# A minibinder for a TlpA family protein disulfide reductase

A lone tryptophan marks the binding site on this target, a TlpA family protein disulfide reductase from Gammaproteobacteria. It belongs to a largely nonpolar patch bordered by a strand and by a helix rich in charged side chains.

Target sequence: MKRILPLLWLLPTLALATPLRDLDGRPADLREWIGQGRWTVVMIWSWDCPICNREVEAWDLFDDAHRDRDARVIGLSINGGGEEAKARAFVEEHDLGFPSLIGTARQVDALLRRETGQGLRGTPTFLLYDPEGRPVGMQIGPLPTEAVEEILRRHDGRHETGASPVQRPARDGGMG

Starting minibinder, 64 residues: MYYLVRLKNPNPDLGIYIFAVVDEDGDIVDVIYTPNEDPDVEIYRKKNTLIIEVDGKIYFPRVR

Here is the predicted structure of the unmutated complex.
């Protein structure tokens, strides 16, 4: 007569985060693409966003140039909840090689509030994560890929000739 | 080239330090608020984008 309920009290009632999905509708977790020794650029986009349509191919080229070494791009569409076919068409029309996840605007807003303390205010919105998976930057509106290229150049292992950090504009208390 | 100028905080009890970011013409282009008295700050521009790094956080001030 052993009726022992495992003490798993629990916790299932709190694990109710609504998952993002991939563009085929399978549950997906953005964290699986973040960190792991690479910078990660998350491009939050909508199929009908003019700036997104203008800029996404540059980000596809960025991803192609970097994904085998120091950075990657993952898209996050806000077109969940009924516009998934239009989101897939966006990916096809621009011939994107980087993966995208999809959620509703409300799901993405909740993610942004958790990650940054600020909600979704428009598209495109970019999040930048460092190689350890920490959120380190956010841009609402357009972001040229060259700005992130410069950040990468200054932060790491790309110690090429002419890439040396020339002038720290700062101040700094050199001994940190 | 940008310069960092420490400003006096009129309310020092808050533990916040204030720095102006100044360009070569002497114009203030941004203001940094930080709990760190000696922050590690790097400021640079690529094309029309100003990039400010403060203790590992990266900011893109709006160009106006």
């Amino acid at each position: 007569m052993k009726r022992i309920l495992p003490l798993l009290w629990l916790l299932p009632t709190l694990a109710l985060a609504t998952p993002l999905r991939d563009l085929d509708g399978r549950p997906a977790d953005l964290r699986e693409w973040i960190g792991q020794g690479r910078w990660t650029v998350v491009m939050i986009w909508s199929w009908d966003c003019p700036i997104c349509n203008r800029e996404v191919e540059a980000w596809d080229l960025f991803d192609d140039a970097h994904r085998d070494r120091d950075a990657r791009v993952i898209g996050l569409s806000i077109n969940g909840g009924g516009e998934e076919a239009k989101a897939r068409a966006f990916v096809e029309e621009h011939d994107l090689g980087f993966p995208s996840l999809i959620g509703t605007a409300r799901q993405v807003d909740a993610l942004l509030r958790r990650e940054t303390g600020q909600g979704l205010r428009g598209t495109p919105t970019f999040l930048l994560y460092d190689p350890e998976g920490r959120p380190v930057g956010m841009q609402i509106g357009p972001l040229p890929t060259e700005a992130v290229e410069e950040i990468l150049r200054r932060h790491d292992g790309r110690h090429e000739t002419g890439a040396s950090p020339v002038q720290r504009p700062a101040r700094d208390g050199g001994m940190g | 080239m940008y310069y960092l100028v420490r400003l006096k905080n009129p309310n020092p009890d808050l533990g916040i330090y204030i720095f102006a970011v100044v360009d070569e013409d002497g114009d203030i282009v941004d203001v940094i608020y930080t709990p760190n008295e000696d922050p590690d700050v790097e400021i640079y521009r690529k094309k029309n984008t100003l990039i400010i790094e403060v203790d590992g956080k990266i900011y893109f001030p709006r160009v106006r």

All structures and binding effects described here are computed, not measured.

The starting binder meets the target mainly through strands 4 to 6. On strand 4, Y44 lies against target E150 and R154, and K46 against target E146, A147 and E150. In the following loop, K47 forms a salt bridge with target E146. On strand 5, T49 touches target A147, I51 covers target A147 and I151, and E53 hydrogen-bonds to target H155. On strand 6, K57 and I58 hydrogen-bond to the target backbone at P135 and V136, respectively. Binder I58 also rests against target W39, V136 and I151, and F60 against target Q139, L143 and I151.

Each trial edits the running best binder, initially this one.

## Trial 1: L4→V/V41→R/K47→R

Introducing L4→V/V41→R/K47→R is predicted to lower binding sharply. Binder L4 and V41, on strands 1 and 4, have no lasting target contact, while K47 pairs with target E146. Arginine could in principle keep that pairing, yet the variant cannot be placed reliably on the target. The strand edits may disturb the fold, but no edit is isolated.

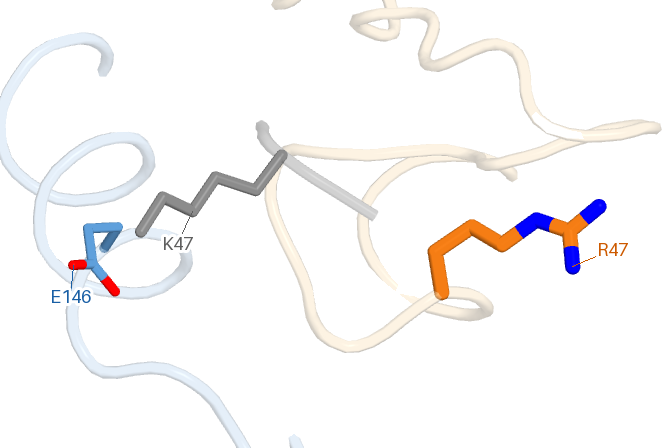
K47→R near target E146, with the variant overlaid on the earlier pose, the old side chain gray, the new one orange and the target residue blue. Dashes in these pictures mark polar contacts in a single prediction; the text counts only contacts that most of the models share.

## Trial 2: E53→K/K57→L

Carrying E53→K/K57→L, the binder is expected to bind far less readily. Binder E53, the partner of target H155, reverses its charge, and leucine lacks the amine that K57 offers to the backbone of target P135. Either change could matter, and the new contacts are too uncertain to read.

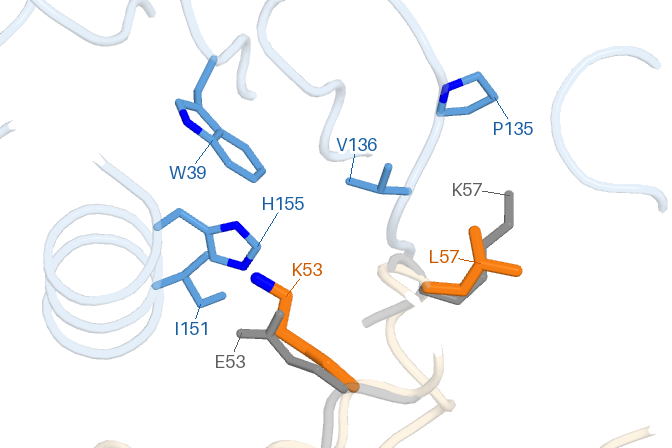
K57→L and E53→K overlaid on the earlier pose, with target W39, P135, V136, I151 and H155.

## Trial 3: K47→A/E53→Y

Predicted binding after K47→A/E53→Y is worse than that of the running best. Alanine cannot form the salt bridge to target E146, and tyrosine replaces the carboxylate facing target H155 with a bulky neutral ring. No dependable arrangement emerges, and this trial alone cannot separate the two effects.

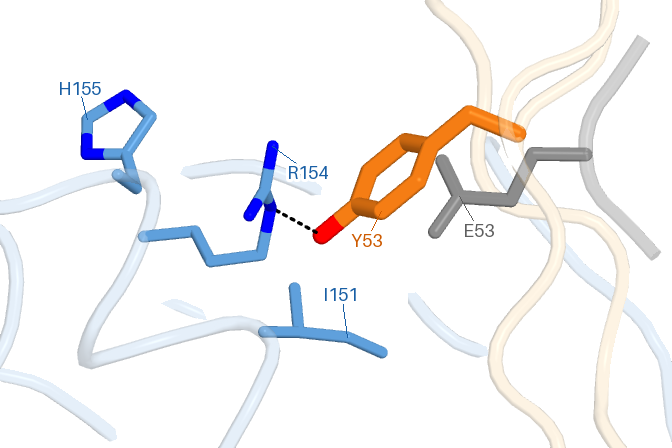
E53→Y with target I151, R154 and H155.

## Trial 4: D38→T/K46→Y/G56→D

Swapped into the running best, D38→T/K46→Y/G56→D impairs modelled binding. Of the binder's loop residues, D38 has no regular target contact and G56 only grazes target V136. Binder K46 lies against target E146 and E150, so losing its positive charge is a plausible cost. With the variant's placement unresolved, the loop edits remain possible causes too.

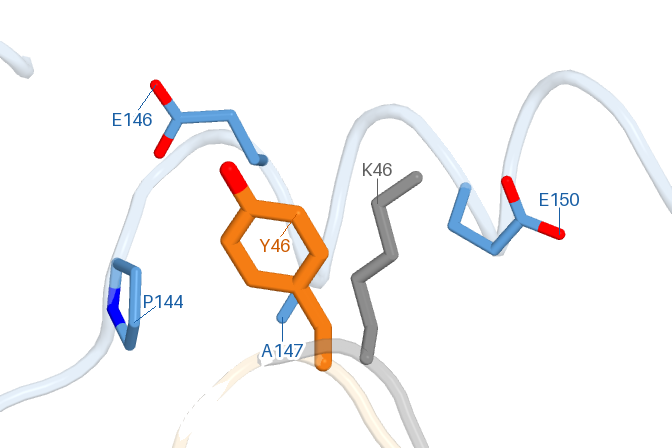
K46→Y with target P144, E146, A147 and E150.

## Trial 5: E53→N/I58→V/F60→Y

Predicted affinity with E53→N/I58→V/F60→Y is severely compromised. The edits shorten and neutralize the partner of target H155, trim the side chain against target W39 and I151, and add a hydroxyl to the ring beside target L143. Looser, more polar packing could explain the loss, although there is no trustworthy model of the new interface.

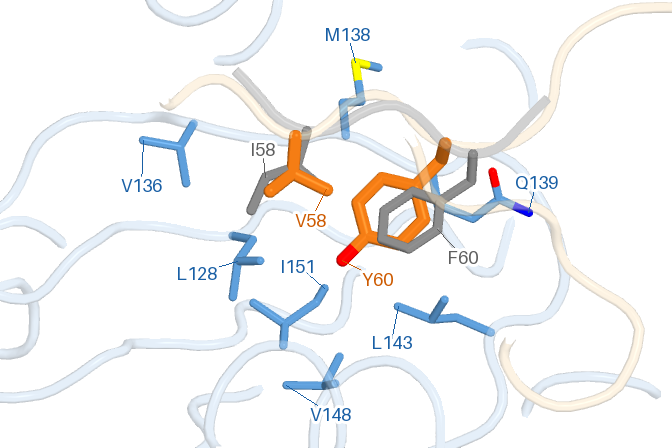
I58→V and F60→Y overlaid on the earlier pose, with target L128, V136, M138, Q139, L143, V148 and I151.

## Trial 6: L4→D/T49→N/K57→I

The computed effect of L4→D/T49→N/K57→I is strongly unfavorable. Aspartate puts a charge on binder strand 1. Asparagine replaces a strand-favoring threonine that touches target A147, and the isoleucine side chain cannot hydrogen-bond to target P135. The variant finds no clear seat, and the starting design remains the running best.

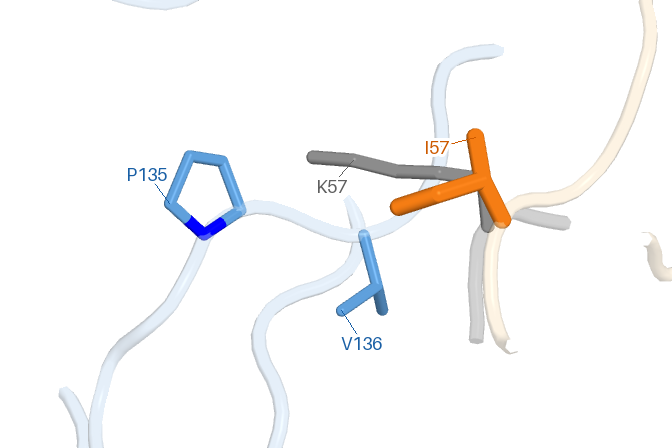
K57→I overlaid on the earlier pose, with target P135 and V136.

## Trial 7: K47→G

Introducing K47→G is predicted to raise binding, and the edit is carried forward. The binder loop gives up its packing and salt bridge with target E146, glycine makes no lasting contact, and the binder shifts. Exposed salt bridges often contribute little, and glycine allows backbone angles that other residues resist. It may therefore ease the turn between strands 4 and 5.

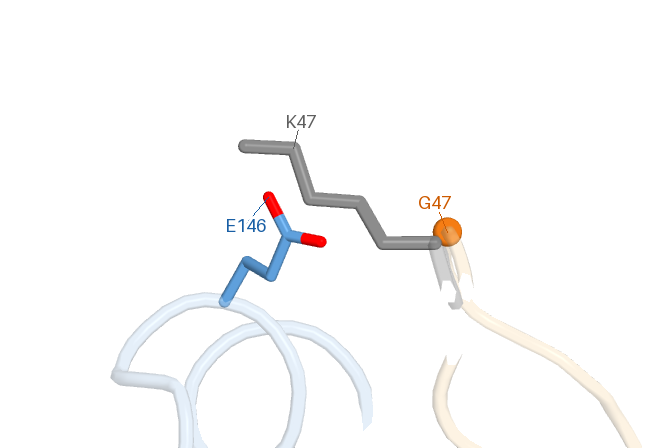
K47→G with target E146.

## Trial 8: L4→F/F19→H/E24→D

With L4→F/F19→H/E24→D, the binder is expected to bind more readily, and all three edits stay. These positions, on strand 1, strand 2 and a loop, do not consistently touch the target before or after. The pose moves, and binder K57 loses a contact it had picked up with target V136. The contacts do not explain the gain.

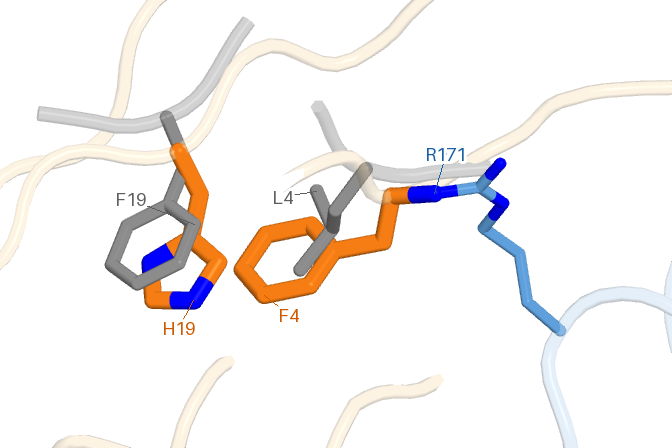
L4→F and F19→H with target R171.

## Trial 9: A20→E/K46→E/E53→A

Modelled binding after A20→E/K46→E/E53→A is far worse than that of the running best. Binder A20, on strand 2, is outside the interface. Glutamate at binder position 46 would face the like charges of target E146 and E150, and alanine at 53 cannot keep the hydrogen bond to target H155. Both are plausible penalties, though the variant's pose is uncertain.

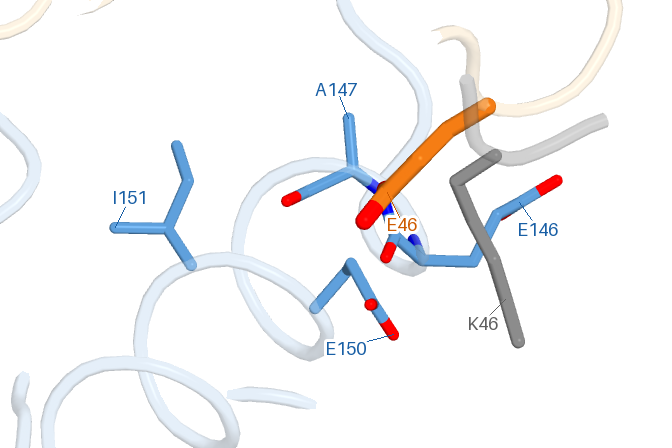
K46→E overlaid on the earlier pose, with target E146, A147, E150 and I151.

## Trial 10: K57→I

Swapped into the running best on its own, K57→I greatly impairs predicted binding. The binder's lysine hydrogen-bonds to the backbone of target P135, and with isoleucine no reliable complex emerges. This design appears to depend on the lysine, perhaps because a long, flexible side chain can bring its amine to a backbone carbonyl.

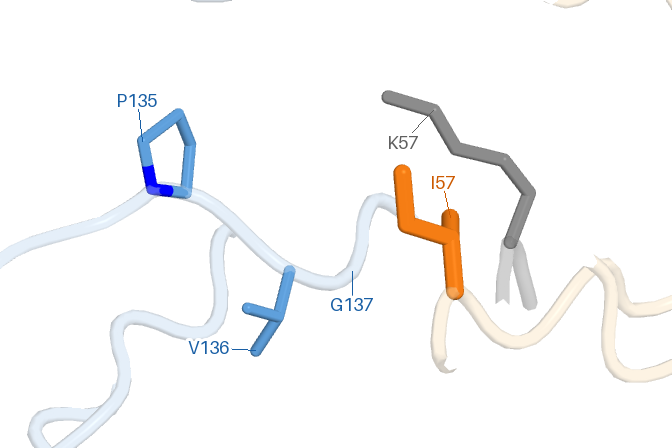
K57→I with target P135, V136 and G137.

## Trial 11: K8→P/Y33→E

Computed affinity with K8→P/Y33→E is improved, and both edits are kept. Neither the loop position 8 nor the strand 3 position 33 holds a target contact in either form. The binder resettles, bringing its I51 against target E150 and its K57 back against target V136. Proline may stiffen the loop, but either edit could be responsible.

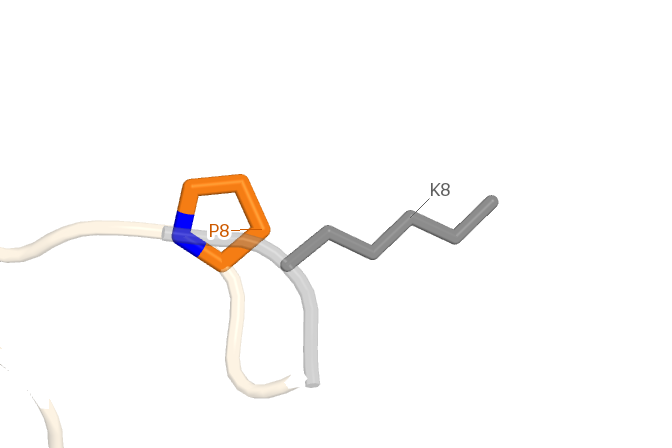
K8→P, with no target residue near enough to draw.

## Trial 12: E42→F/K57→I/F60→N

The predicted effect of E42→F/K57→I/F60→N is strongly unfavorable. Binder E42, on strand 4, has no settled target partner at this stage. Binder K57, which meets target P135 and V136, is replaced again, and a small polar amide supplants the ring lying on target Q139, L143 and I151. Lost nonpolar packing may contribute, but the new contacts cannot be resolved.

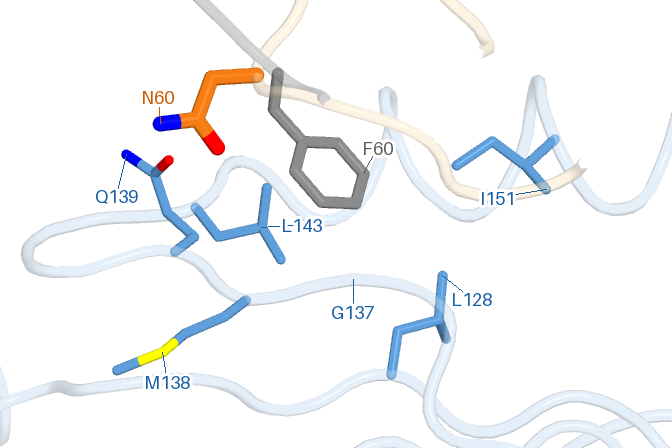
F60→N overlaid on the earlier pose, with target L128, G137, M138, Q139, L143 and I151.

## Trial 13: Y44→D/E53→T

Introducing Y44→D/E53→T is expected to lower binding steeply. Aspartate removes the ring spanning target E150 and R154 and would put a negative charge near the former. Threonine is probably too short to reach target H155 as glutamate does. The variant's placement is doubtful, and neither edit can be singled out.

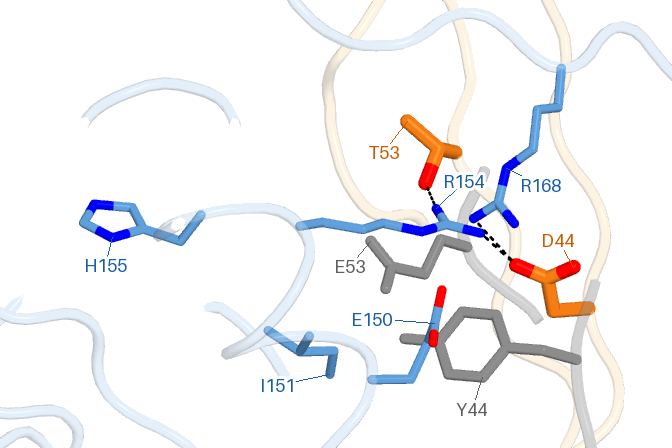
Y44→D and E53→T with target E150, I151, R154, H155 and R168.

## Trial 14: R6→K/V22→K/P61→A

Carrying R6→K/V22→K/P61→A, the binder is predicted to bind more readily and becomes the running best. The edited positions, on strands 1, 2 and 6, have no persistent target contacts before or after. As the pose adjusts, binder F60 gains target A147 and binder I51 leaves target E150. Removing the proline next to F60 might relax strand 6, but that edit is not tested alone.

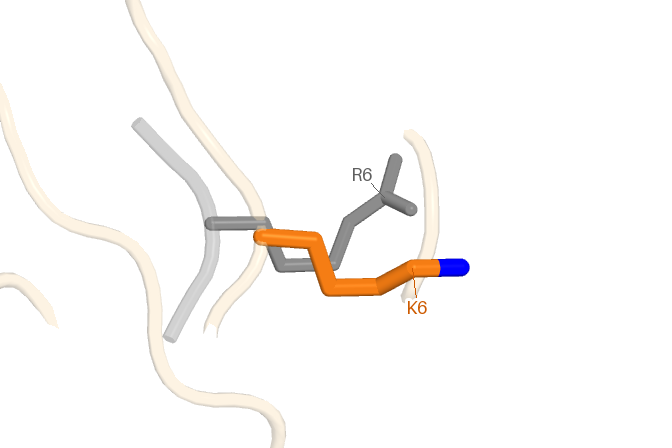
R6→K, with no target residue within drawing range.

## Trial 15: N11→K/K57→I

Predicted binding after N11→K/K57→I is about on par with that of the running best, and the edits are not kept. Binder loop position 11 stays out of the interface. The pose shifts, and isoleucine only brushes target P135 and V136, without lysine's hydrogen bond. Since K57→I alone is so costly in trial 10, either the edits adopted since then or N11→K may make that bond dispensable.

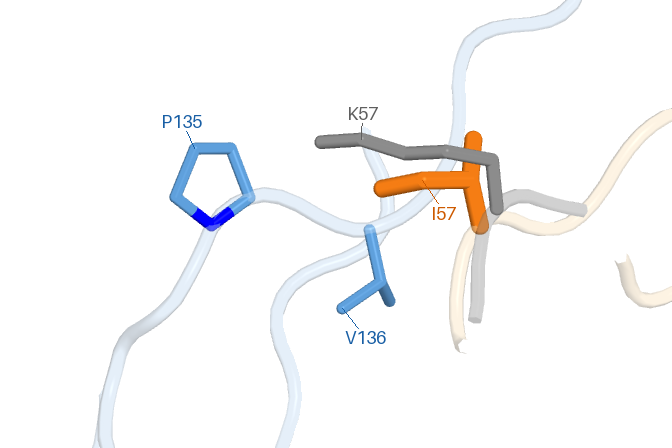
K57→I with target P135 and V136.

## Trial 16: D13→E/D27→N/R62→K

Swapped into the running best, D13→E/D27→N/R62→K leaves modelled binding essentially unaltered and is not adopted. These mild substitutions, in two loops and strand 6, neither make nor break a lasting target contact. That fits the neutral result, although the pose moves.

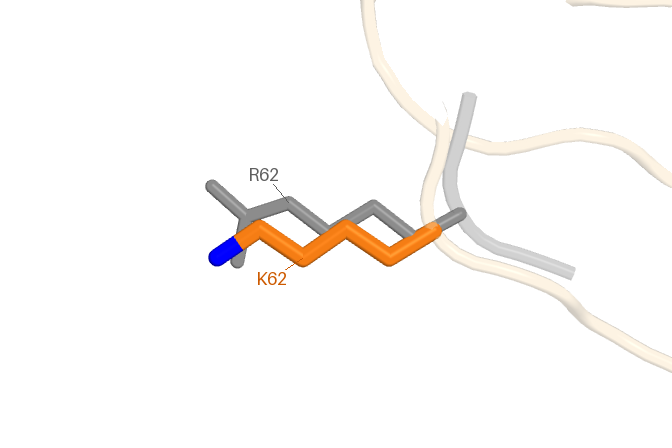
R62→K, with no target residue close enough to show.

## Trial 17: K46→F

Expected affinity with K46→F is severely compromised, so the lysine stays. It lies against target E146 and E150, whereas phenylalanine keeps only target E146. The binder shifts, and its T49 loses target A147. A rigid, uncharged ring seems a poor substitute for a flexible cation beside these glutamates.

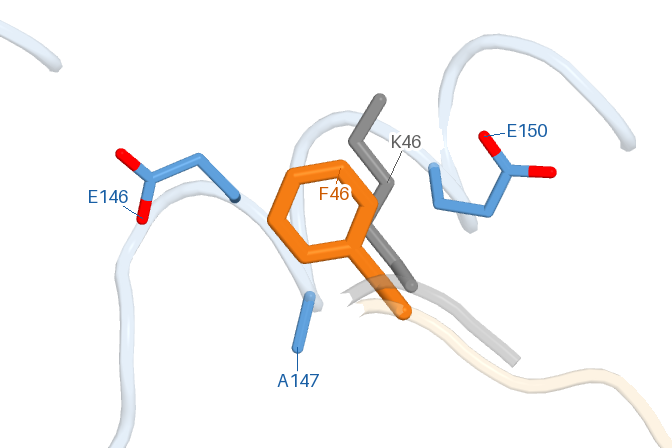
K46→F with target E146, A147 and E150.

## The final design

The overall best is the design from trial 14, carrying L4→F/R6→K/K8→P/F19→H/V22→K/E24→D/Y33→E/K47→G/P61→A. It is predicted to bind far better than the start. Its interface is modelled with confidence and includes a salt bridge, absent at the start, between binder E42 and target R154.

Final sequence: MYYFVKLPNPNPDLGIYIHAVKDDDGDIVDVIETPNEDPDVEIYRKGNTLIIEVDGKIYFARVR

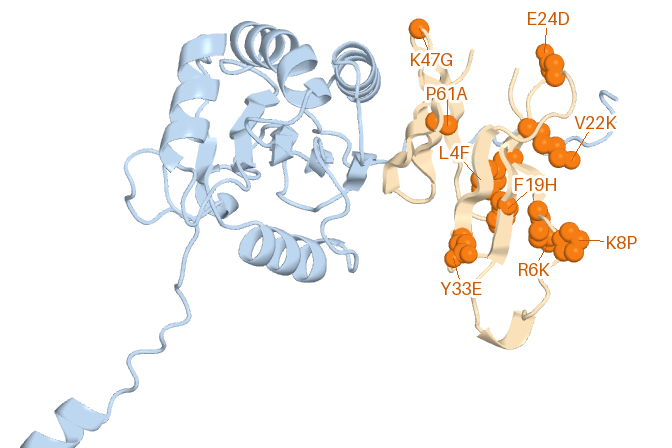
The final complex, with the target pale blue, the binder pale orange and side chains that differ from the start as orange spheres.

## What this target wants

The predictions favor a nonpolar center, with binder I51, I58 and F60 gathered around target I151. Binder I58 also reaches target W39 and pairs with the backbone of target V136, while binder T49 adds a compact contact on target A147. Smaller or more polar replacements at binder positions 49, 58 and 60 appear only in losing combinations, so they are suspect rather than individually ruled out.

Along the target helix, the predictions favor lysine at binder position 46 facing the glutamates, tyrosine at 44 across target E150 and R154, and glutamate at 53 for target H155. The evidence is most direct at 46, where phenylalanine loses alone and tyrosine and glutamate lose in combinations. Every variant altering 44 or 53 also loses, always with other edits present. Lysine is the safer choice at 57, though the need for it depends on the rest of the binder.

Binder position 47 does better with glycine than with a salt-bridging lysine, and the other gains all come from edits outside the steady contacts. The predictions therefore favor keeping the central side chains, avoiding aromatic or acidic residues opposite target E146 and E150, and refining the loops and strands that hold the binding face in place.